Shaping a minibinder against the thioesterase YbgC

The target is YbgC, an acyl-CoA thioester hydrolase from Dermatophilus congolensis. Its site combines a strand available for backbone pairing with a neighboring helix that carries aromatic side chains.

Target sequence: MGSQSNKIHESERSSVFYKVYYEDTDCLGMVYYANYFRFLERGRTEYLAERGYAISSLNEAGIVFVVAKVEADFKASARLGDTIEVLSSLTTPSPFKILFHQKICLDGKVLVKALTTLACIEEAGSLRRIPAELRS

Starting minibinder, 72 residues: EEMNLRISFDFFIDEDGNPVVRFKLRDNDTGETMEFVFDLEEKKIKIISGTNFDFDKDSFEKFMKFVFFLFN

Structure prediction before any mutation:
Amino acid sequence: MGSQSNKIHESERSSVFYKVYYEDTDCLGMVYYANYFRFLERGRTEYLAERGYAISSLNEAGIVFVVAKVEADFKASARLGDTIEVLSSLTTPSPFKILFHQKICLDGKVLVKALTTLACIEEAGSLRRIPAELRS
Amino acid sequence: EEMNLRISFDFFIDEDGNPVVRFKLRDNDTGETMEFVFDLEEKKIKIISGTNFDFDKDSFEKFMKFVFFLFN
């Protein structure tokens, strides 16, 4: 029962690609852990932008998403010159929280799986309900 | 070589009212874990458990810089 109610709809998924540059890698040509989190963050930004919640739109509406928790499994690494794909989708486990489900892939292989919890707040810092359009 | 690793962190206010980040690391191959707390105001690390994680110093420093970026 719970698995079907928690399934990610394919129509609600976003995909973005990033090339790995020297700045992203250590002296062995492998991506720093911190930069995977930056790629994940960019994926979340694009997911929201595709649905009308680009940064400017959020600012105009007085909506702020803040990171409350991150869990990431690092399974394999990307290297200098690779092009990785960030796949993002979300669920709304409460009226005030978004849970992003993300993967970073290289040629169909999963390198990273991540769950990121965001809290929705207004500019004054109090909790705010998630825009209804994101709950679909 | 590559590490099969889980990294988790979350934010909370500790017993003294300080904003902190709790980190949990797990080597998924061995099951070894490390837990530490980073105090956001004092910028200090307190290790709670596990001290045998072999993190490259440069990678750890860049990771901590990213954590600071998340909190502006």

The binder's first strand pairs with the target strand: binder L5, I7, F9 and F11 form backbone hydrogen bonds with target F74, A72, V70 and A68, respectively. The binder's helix lies against target Y32, A34, F37 and R38.

All structures and binding outcomes here come from computation, not experiment. Mutations are always in the binder, and each variant is built from and compared with the reference, the best design so far.

1. Does E2H+F66N gain affinity? Result: No, predicted affinity is about unchanged. In a binder loop, H2 leaves target A76 to touch M30 and hydrogen bond with D26 and the V31 backbone. In the binder helix, N66 keeps target A34 but loses F37 and R38, while binder F69 picks up R38. Gains and losses may cancel.

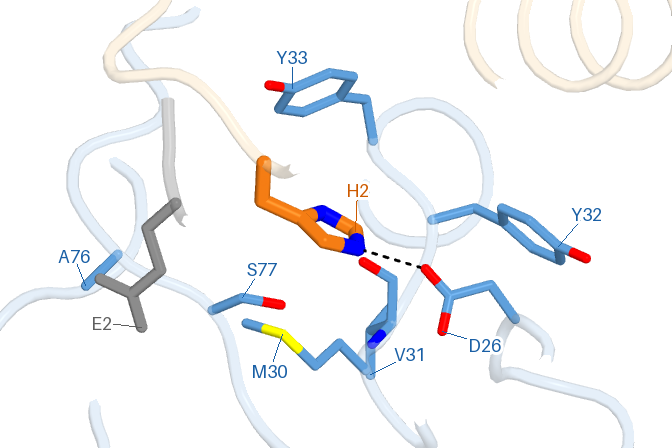
E2H is shown near target D26, M30, V31 and A76, with the old side chain gray, the new one orange and target residues blue. In every panel, a dashed line is a polar contact in that particular model; the text follows the consensus of the predictions, so the two can differ.

2. Is S8A+D10P+F66H an improvement over the reference? Result: No, it is a large predicted step backward. The original residues touch target E71, K69 and the target helix, respectively; the variant cannot be placed reliably. Proline lacks a backbone NH and may distort the pairing strand, though its effect is not isolated.

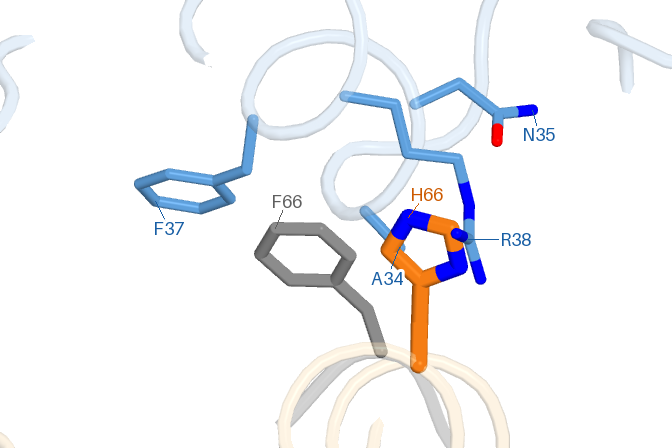
F66H is shown near target A34, F37 and R38, with the variant laid onto the earlier pose.

3. True or false: F9Y costs the binder some binding. Result: False; predicted binding is retained. Y9 keeps its backbone bond and packing with target V70, though it loses target F37. This strand position appears to accommodate a ring with an added hydroxyl.

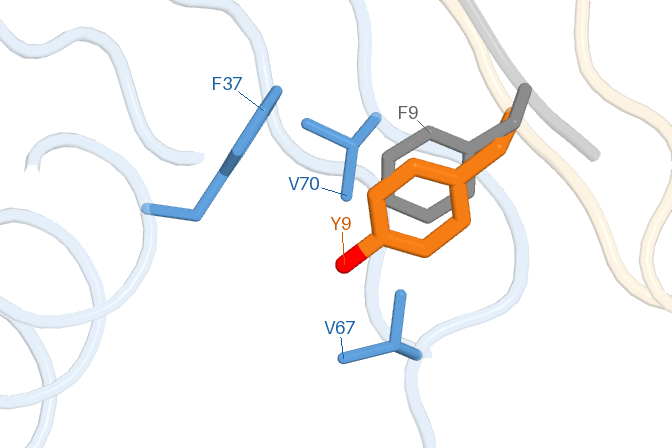
F9Y is shown beside target F37, V67 and V70.

4. Does M3Y+F66D raise affinity? Result: No, computed affinity stays about level. Binder loop residue M3 only grazes the target, whereas Y3 rests against target Y33, F74, K75 and A76 and forms a backbone bond with K75. D66 gives up target F37 and R38, which may offset the added packing.

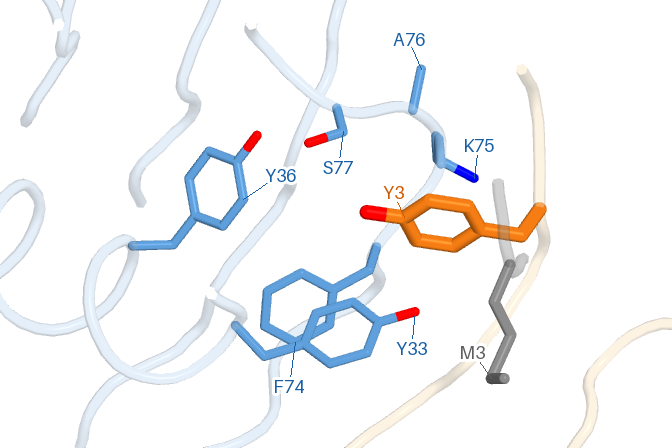
M3Y is shown among target Y33, F74, K75 and A76.

5. Does E2D+D58N+F66Y improve on the reference? Result: No, it is predicted to be on par. D2 keeps target A76 and adds a hydrogen bond to the target S77 backbone. Helix position 58 makes no lasting contact either way. Y66 retains only target A34, which binder F63 loses.

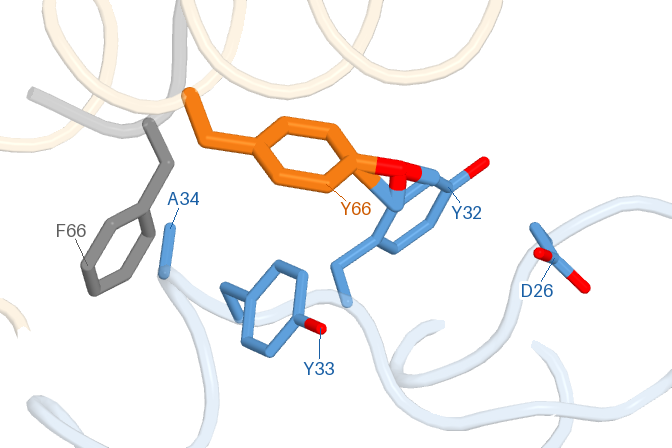
F66Y is shown near target Y32, Y33 and A34, with the old binder laid onto the new pose.

6. True or false: F9D+D10Y weakens binding. Result: True, much predicted binding is lost, and no dependable arrangement emerges. In the reference, F9 meets target F37 and V70, and D10 meets target K69. Burying a carboxylate in the greasy spot at position 9 is a plausible cause, but Y10 may contribute.

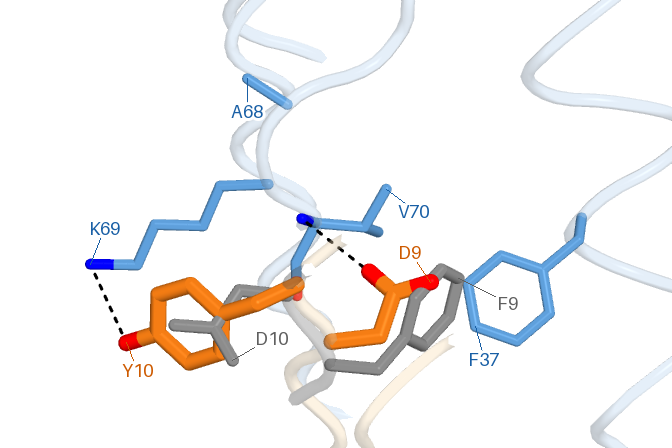
F9D+D10Y is shown with target F37, K69 and V70.

7. Is I7D+F11A+S59Y a gain-of-affinity combination? Result: No, predicted affinity falls sharply, leaving the binder's placement uncertain. D7 puts a charge where isoleucine meets target Y33, F37 and F74. A11 removes a ring from target V67 and A68, and Y59 adds bulk to the binder helix near target Y32. Any of these could hurt.

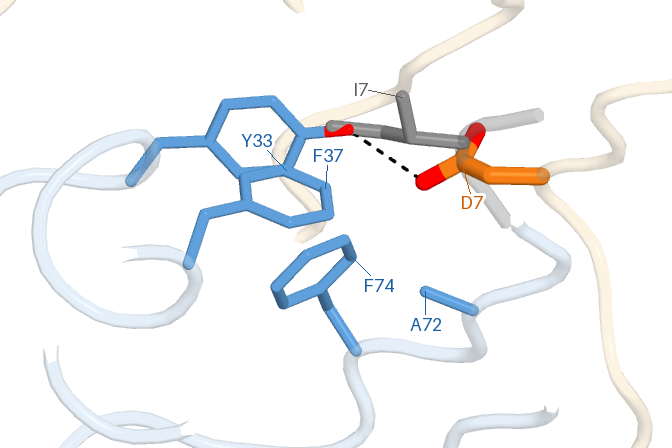
I7D is shown amid target Y33, F37, A72 and F74.

8. Is I7Y alone an improvement over the reference? Result: No, it is a major predicted setback, with no trustworthy docking. I7 sits among three target aromatic rings while its backbone bonds to target A72. Tyrosine is probably too large or too polar for that space.

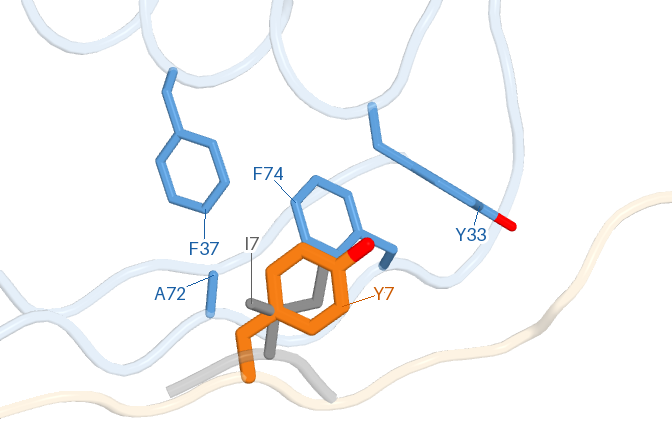
I7Y is shown with target Y33, F37, A72 and F74.

9. True or false: L5I+I7Y+F69M sacrifices binding. Result: True, modelled binding drops steeply, and the new contacts cannot be assigned. In the reference, L5 leans on target Y33 and helix residue F69 just brushes target R38. I7Y is damaging alone, and its companions do not rescue it.

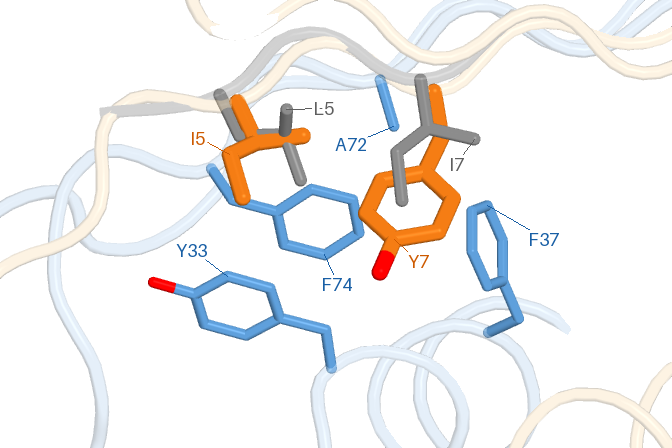
L5I+I7Y is shown beside target Y33, F37 and F74.

10. Does F66M+F69L increase affinity? Result: No, expected affinity is essentially unchanged. M66 holds target A34 and F37 but loses R38, and L69 has no persistent contact. A flexible hydrophobic side chain seems an adequate substitute at 66 in this setting.

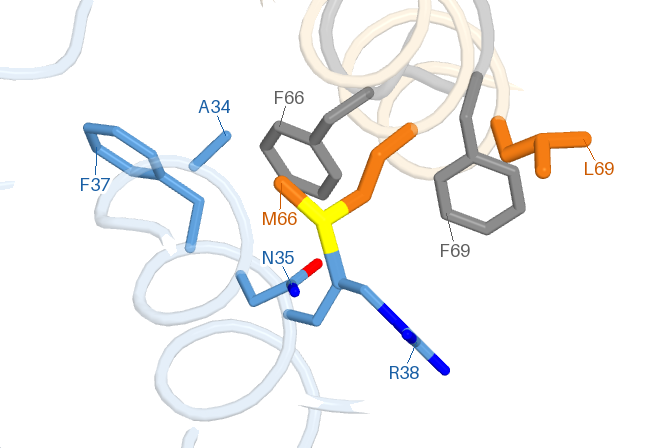
F66M+F69L is shown against target A34, F37 and R38.

11. Does L5H+F9G+F63L bind better than the reference? Result: No, it is a predicted step backward. H5 adds a hydrogen bond to target Y33, and binder D10 gains a salt bridge with target K69. However, G9 keeps only its backbone bond, and L63 loses target A34 and F37. The polar gains apparently cannot replace two packed rings.

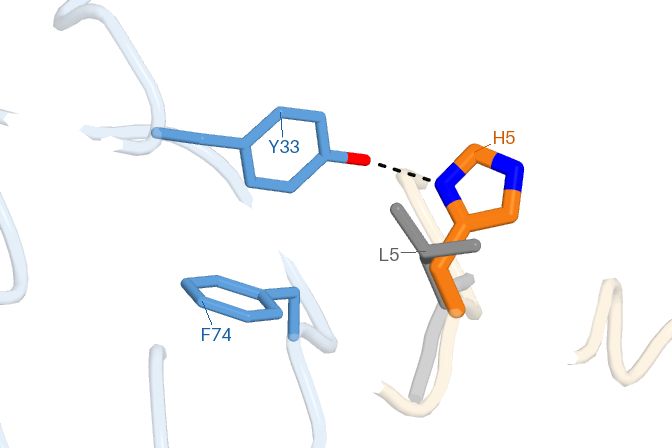
L5H is shown next to target Y33 and F74.

12. True or false: D10E+K62R costs some binding. Result: False; it gains predicted binding and becomes the reference. Strand residue E10 still touches target K69, helix residue R62 still touches target Y32, and binder F63 loses target A34. These contacts do not explain the gain. Glutamate's longer reach toward lysine, or arginine's flat end against tyrosine, might help.

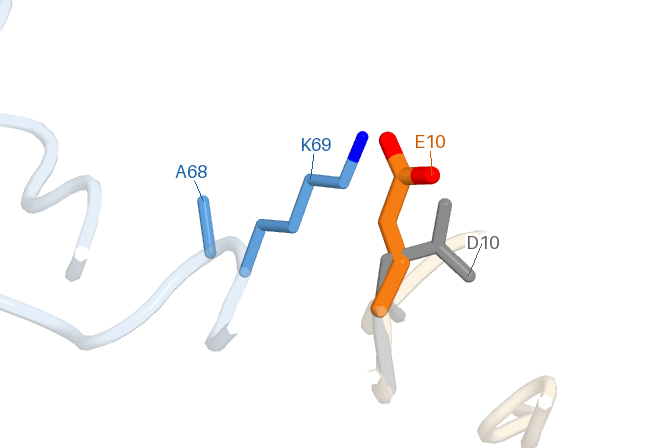
D10E is shown beside target A68 and K69.

13. Is F9M a gain-of-affinity mutation? Result: No, it reduces predicted affinity. M9 preserves the contacts with target F37 and V70, while binder S8 loses target E71. Since tyrosine is tolerated here, a rigid, flat ring probably fills this space better than a flexible chain.

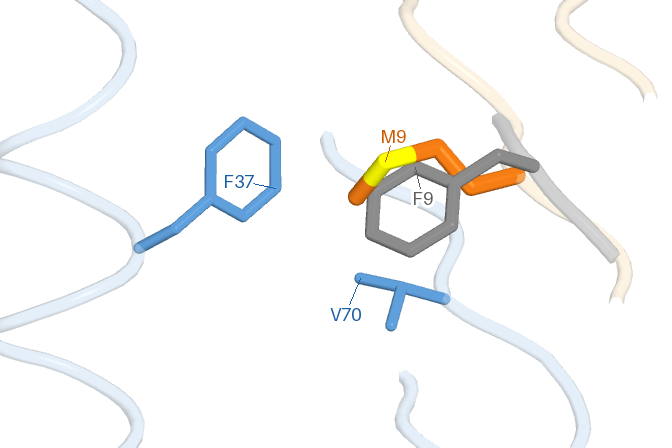
F9M is shown with target F37 and V70.

14. Is S8V an improvement over the reference? Result: Yes, a predicted improvement, and it is carried forward. V8 lies against target E71, as serine does, so no new partner accounts for the gain. Valine's branched side chain favors strand geometry and may steady the pairing segment.

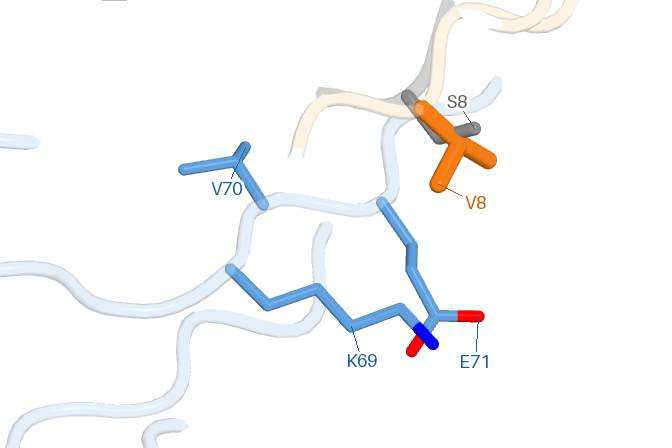
S8V is shown near target K69, V70 and E71.

15. True or false: M3E+I7N+R62P gives up binding. Result: True, the predicted loss is large, and no convincing complex forms. E3 and N7 put polar groups where the reference has hydrophobic contacts with target Y33, F37 and F74. P62 removes the arginine beside target Y32 and may disrupt the binder helix. These effects cannot be separated.

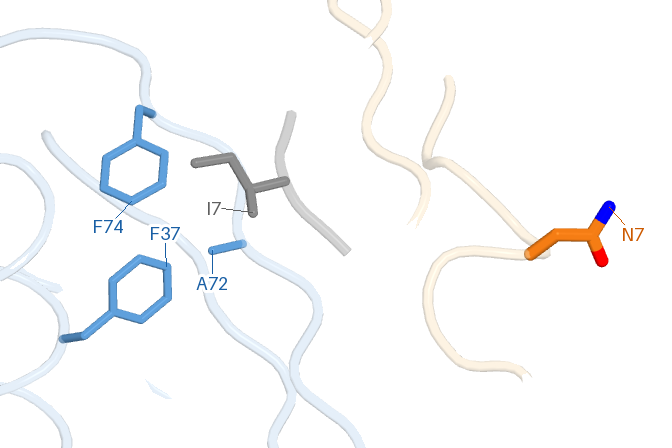
I7N is shown near target F37, A72 and F74, with the variant laid onto the earlier pose.

16. Does E1Y+M3D+F9I gain affinity? Result: No, computed affinity declines. In the binder's opening loop, Y1 touches target M30 and R79 but forfeits glutamate's salt bridge to R79. D3 loses target F74 and S77 while adding a backbone bond to K75. I9 loses its packing with target V70, consistent with a preference for a ring.

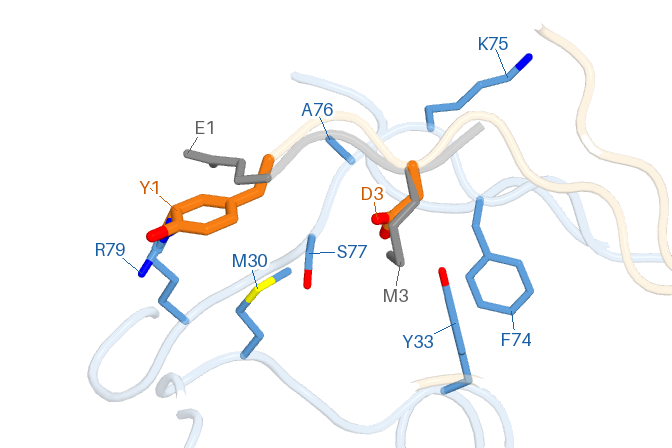
E1Y+M3D is shown with target M30, Y33, K75 and R79.

17. Does E1D+F11R+L70V improve on the reference? Result: Yes, predicted binding improves, making this the new reference. D1 loses target M30 and the R79 salt bridge. R11 keeps its pairing with target A68 and trades packing on target V67 for a hydrogen bond to its backbone. Binder V70 maintains contact with V67, now joined by binder F71. The changes around V67 may supply the gain, but no mutation is tested alone.

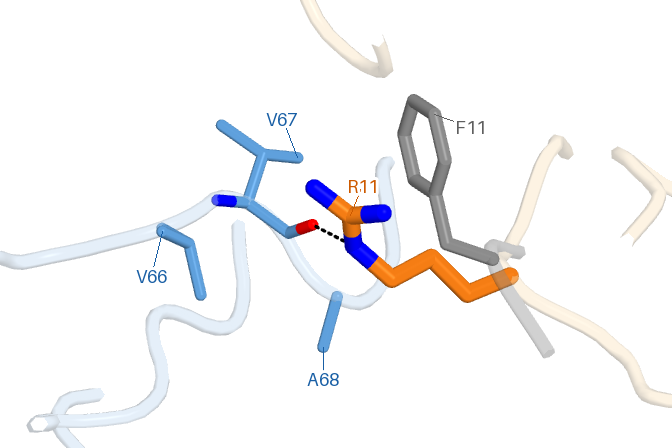
F11R is shown beside target V66, V67 and A68.

18. True or false: F66H costs the binder some binding. Result: True, predicted binding falls a long way. H66 keeps target R38 but loses F37, and binder D58 loses a hydrogen bond to target Y32. New contacts, including a salt bridge from binder E2 to target K109, do not compensate. Earlier variants with N66, D66 or Y66 lose F37 without penalty, so sensitivity here may depend on the surrounding design or on histidine itself.

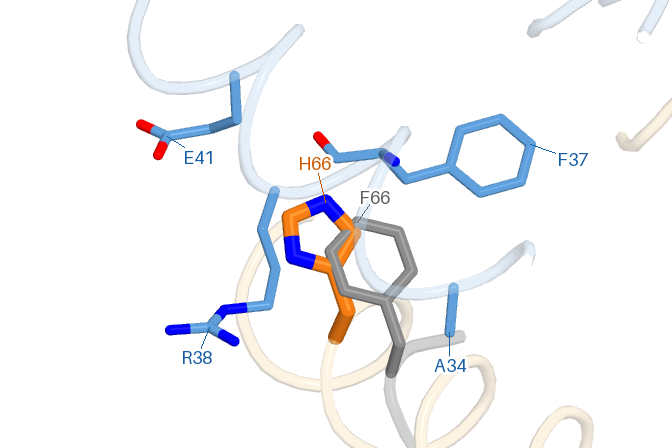
F66H is shown with target A34, F37, R38 and E41.

19. Is R11N+F66L a gain-of-affinity pair? Result: No, it greatly reduces predicted affinity. The shorter N11 keeps only its backbone bond to target A68, and binder D58 lets go of target Y32. L66 touches target A34 and N35 as well as F37 and R38, so a wider reach is no guarantee of a better design. Either mutation could be responsible.

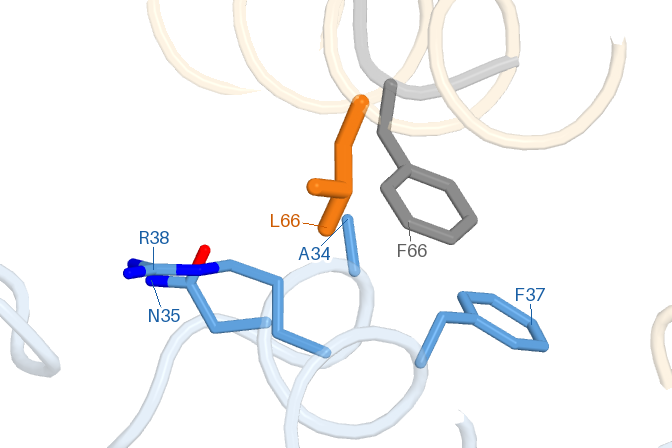
F66L is shown against target A34, N35, F37 and R38.

The best design is variant 17, which carries E1D+S8V+D10E+F11R+K62R+L70V and is predicted to bind far better than the start, with a confidently modelled interface.

Final sequence: DEMNLRIVFERFIDEDGNPVVRFKLRDNDTGETMEFVFDLEEKKIKIISGTNFDFDKDSFERFMKFVFFVFN

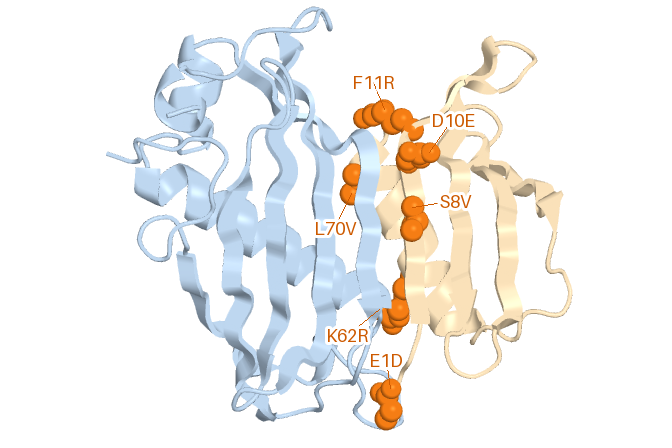
The final complex is shown with the target pale blue, the binder pale orange and side chains that differ from the start as orange spheres.

The predictions favor a binder strand paired with target A68 through F74. On one face, they favor binder L5 against target Y33, isoleucine at 7 against target F74, and an aromatic ring at 9 by target F37 and V70. On the other, binder R6 forms salt bridges with target E71 and D73, and valine at 8 is the one individually demonstrated gain. Binder E10 beside target K69 and binder R11 reaching the target V67 backbone are favored as parts of combinations.

In the binder helix, the favored arrangement sets D58 and R62 against target Y32, F63 and F66 against target F37, and hydrophobic V70 and F71 against target V67. The predictions argue against polar or bulky residues at 7, losing the ring at 9 and, less certainly, proline within the strand or helix. Phenylalanine is the safest choice at 66, since tolerance seen in the starting design may not carry over to a refined one.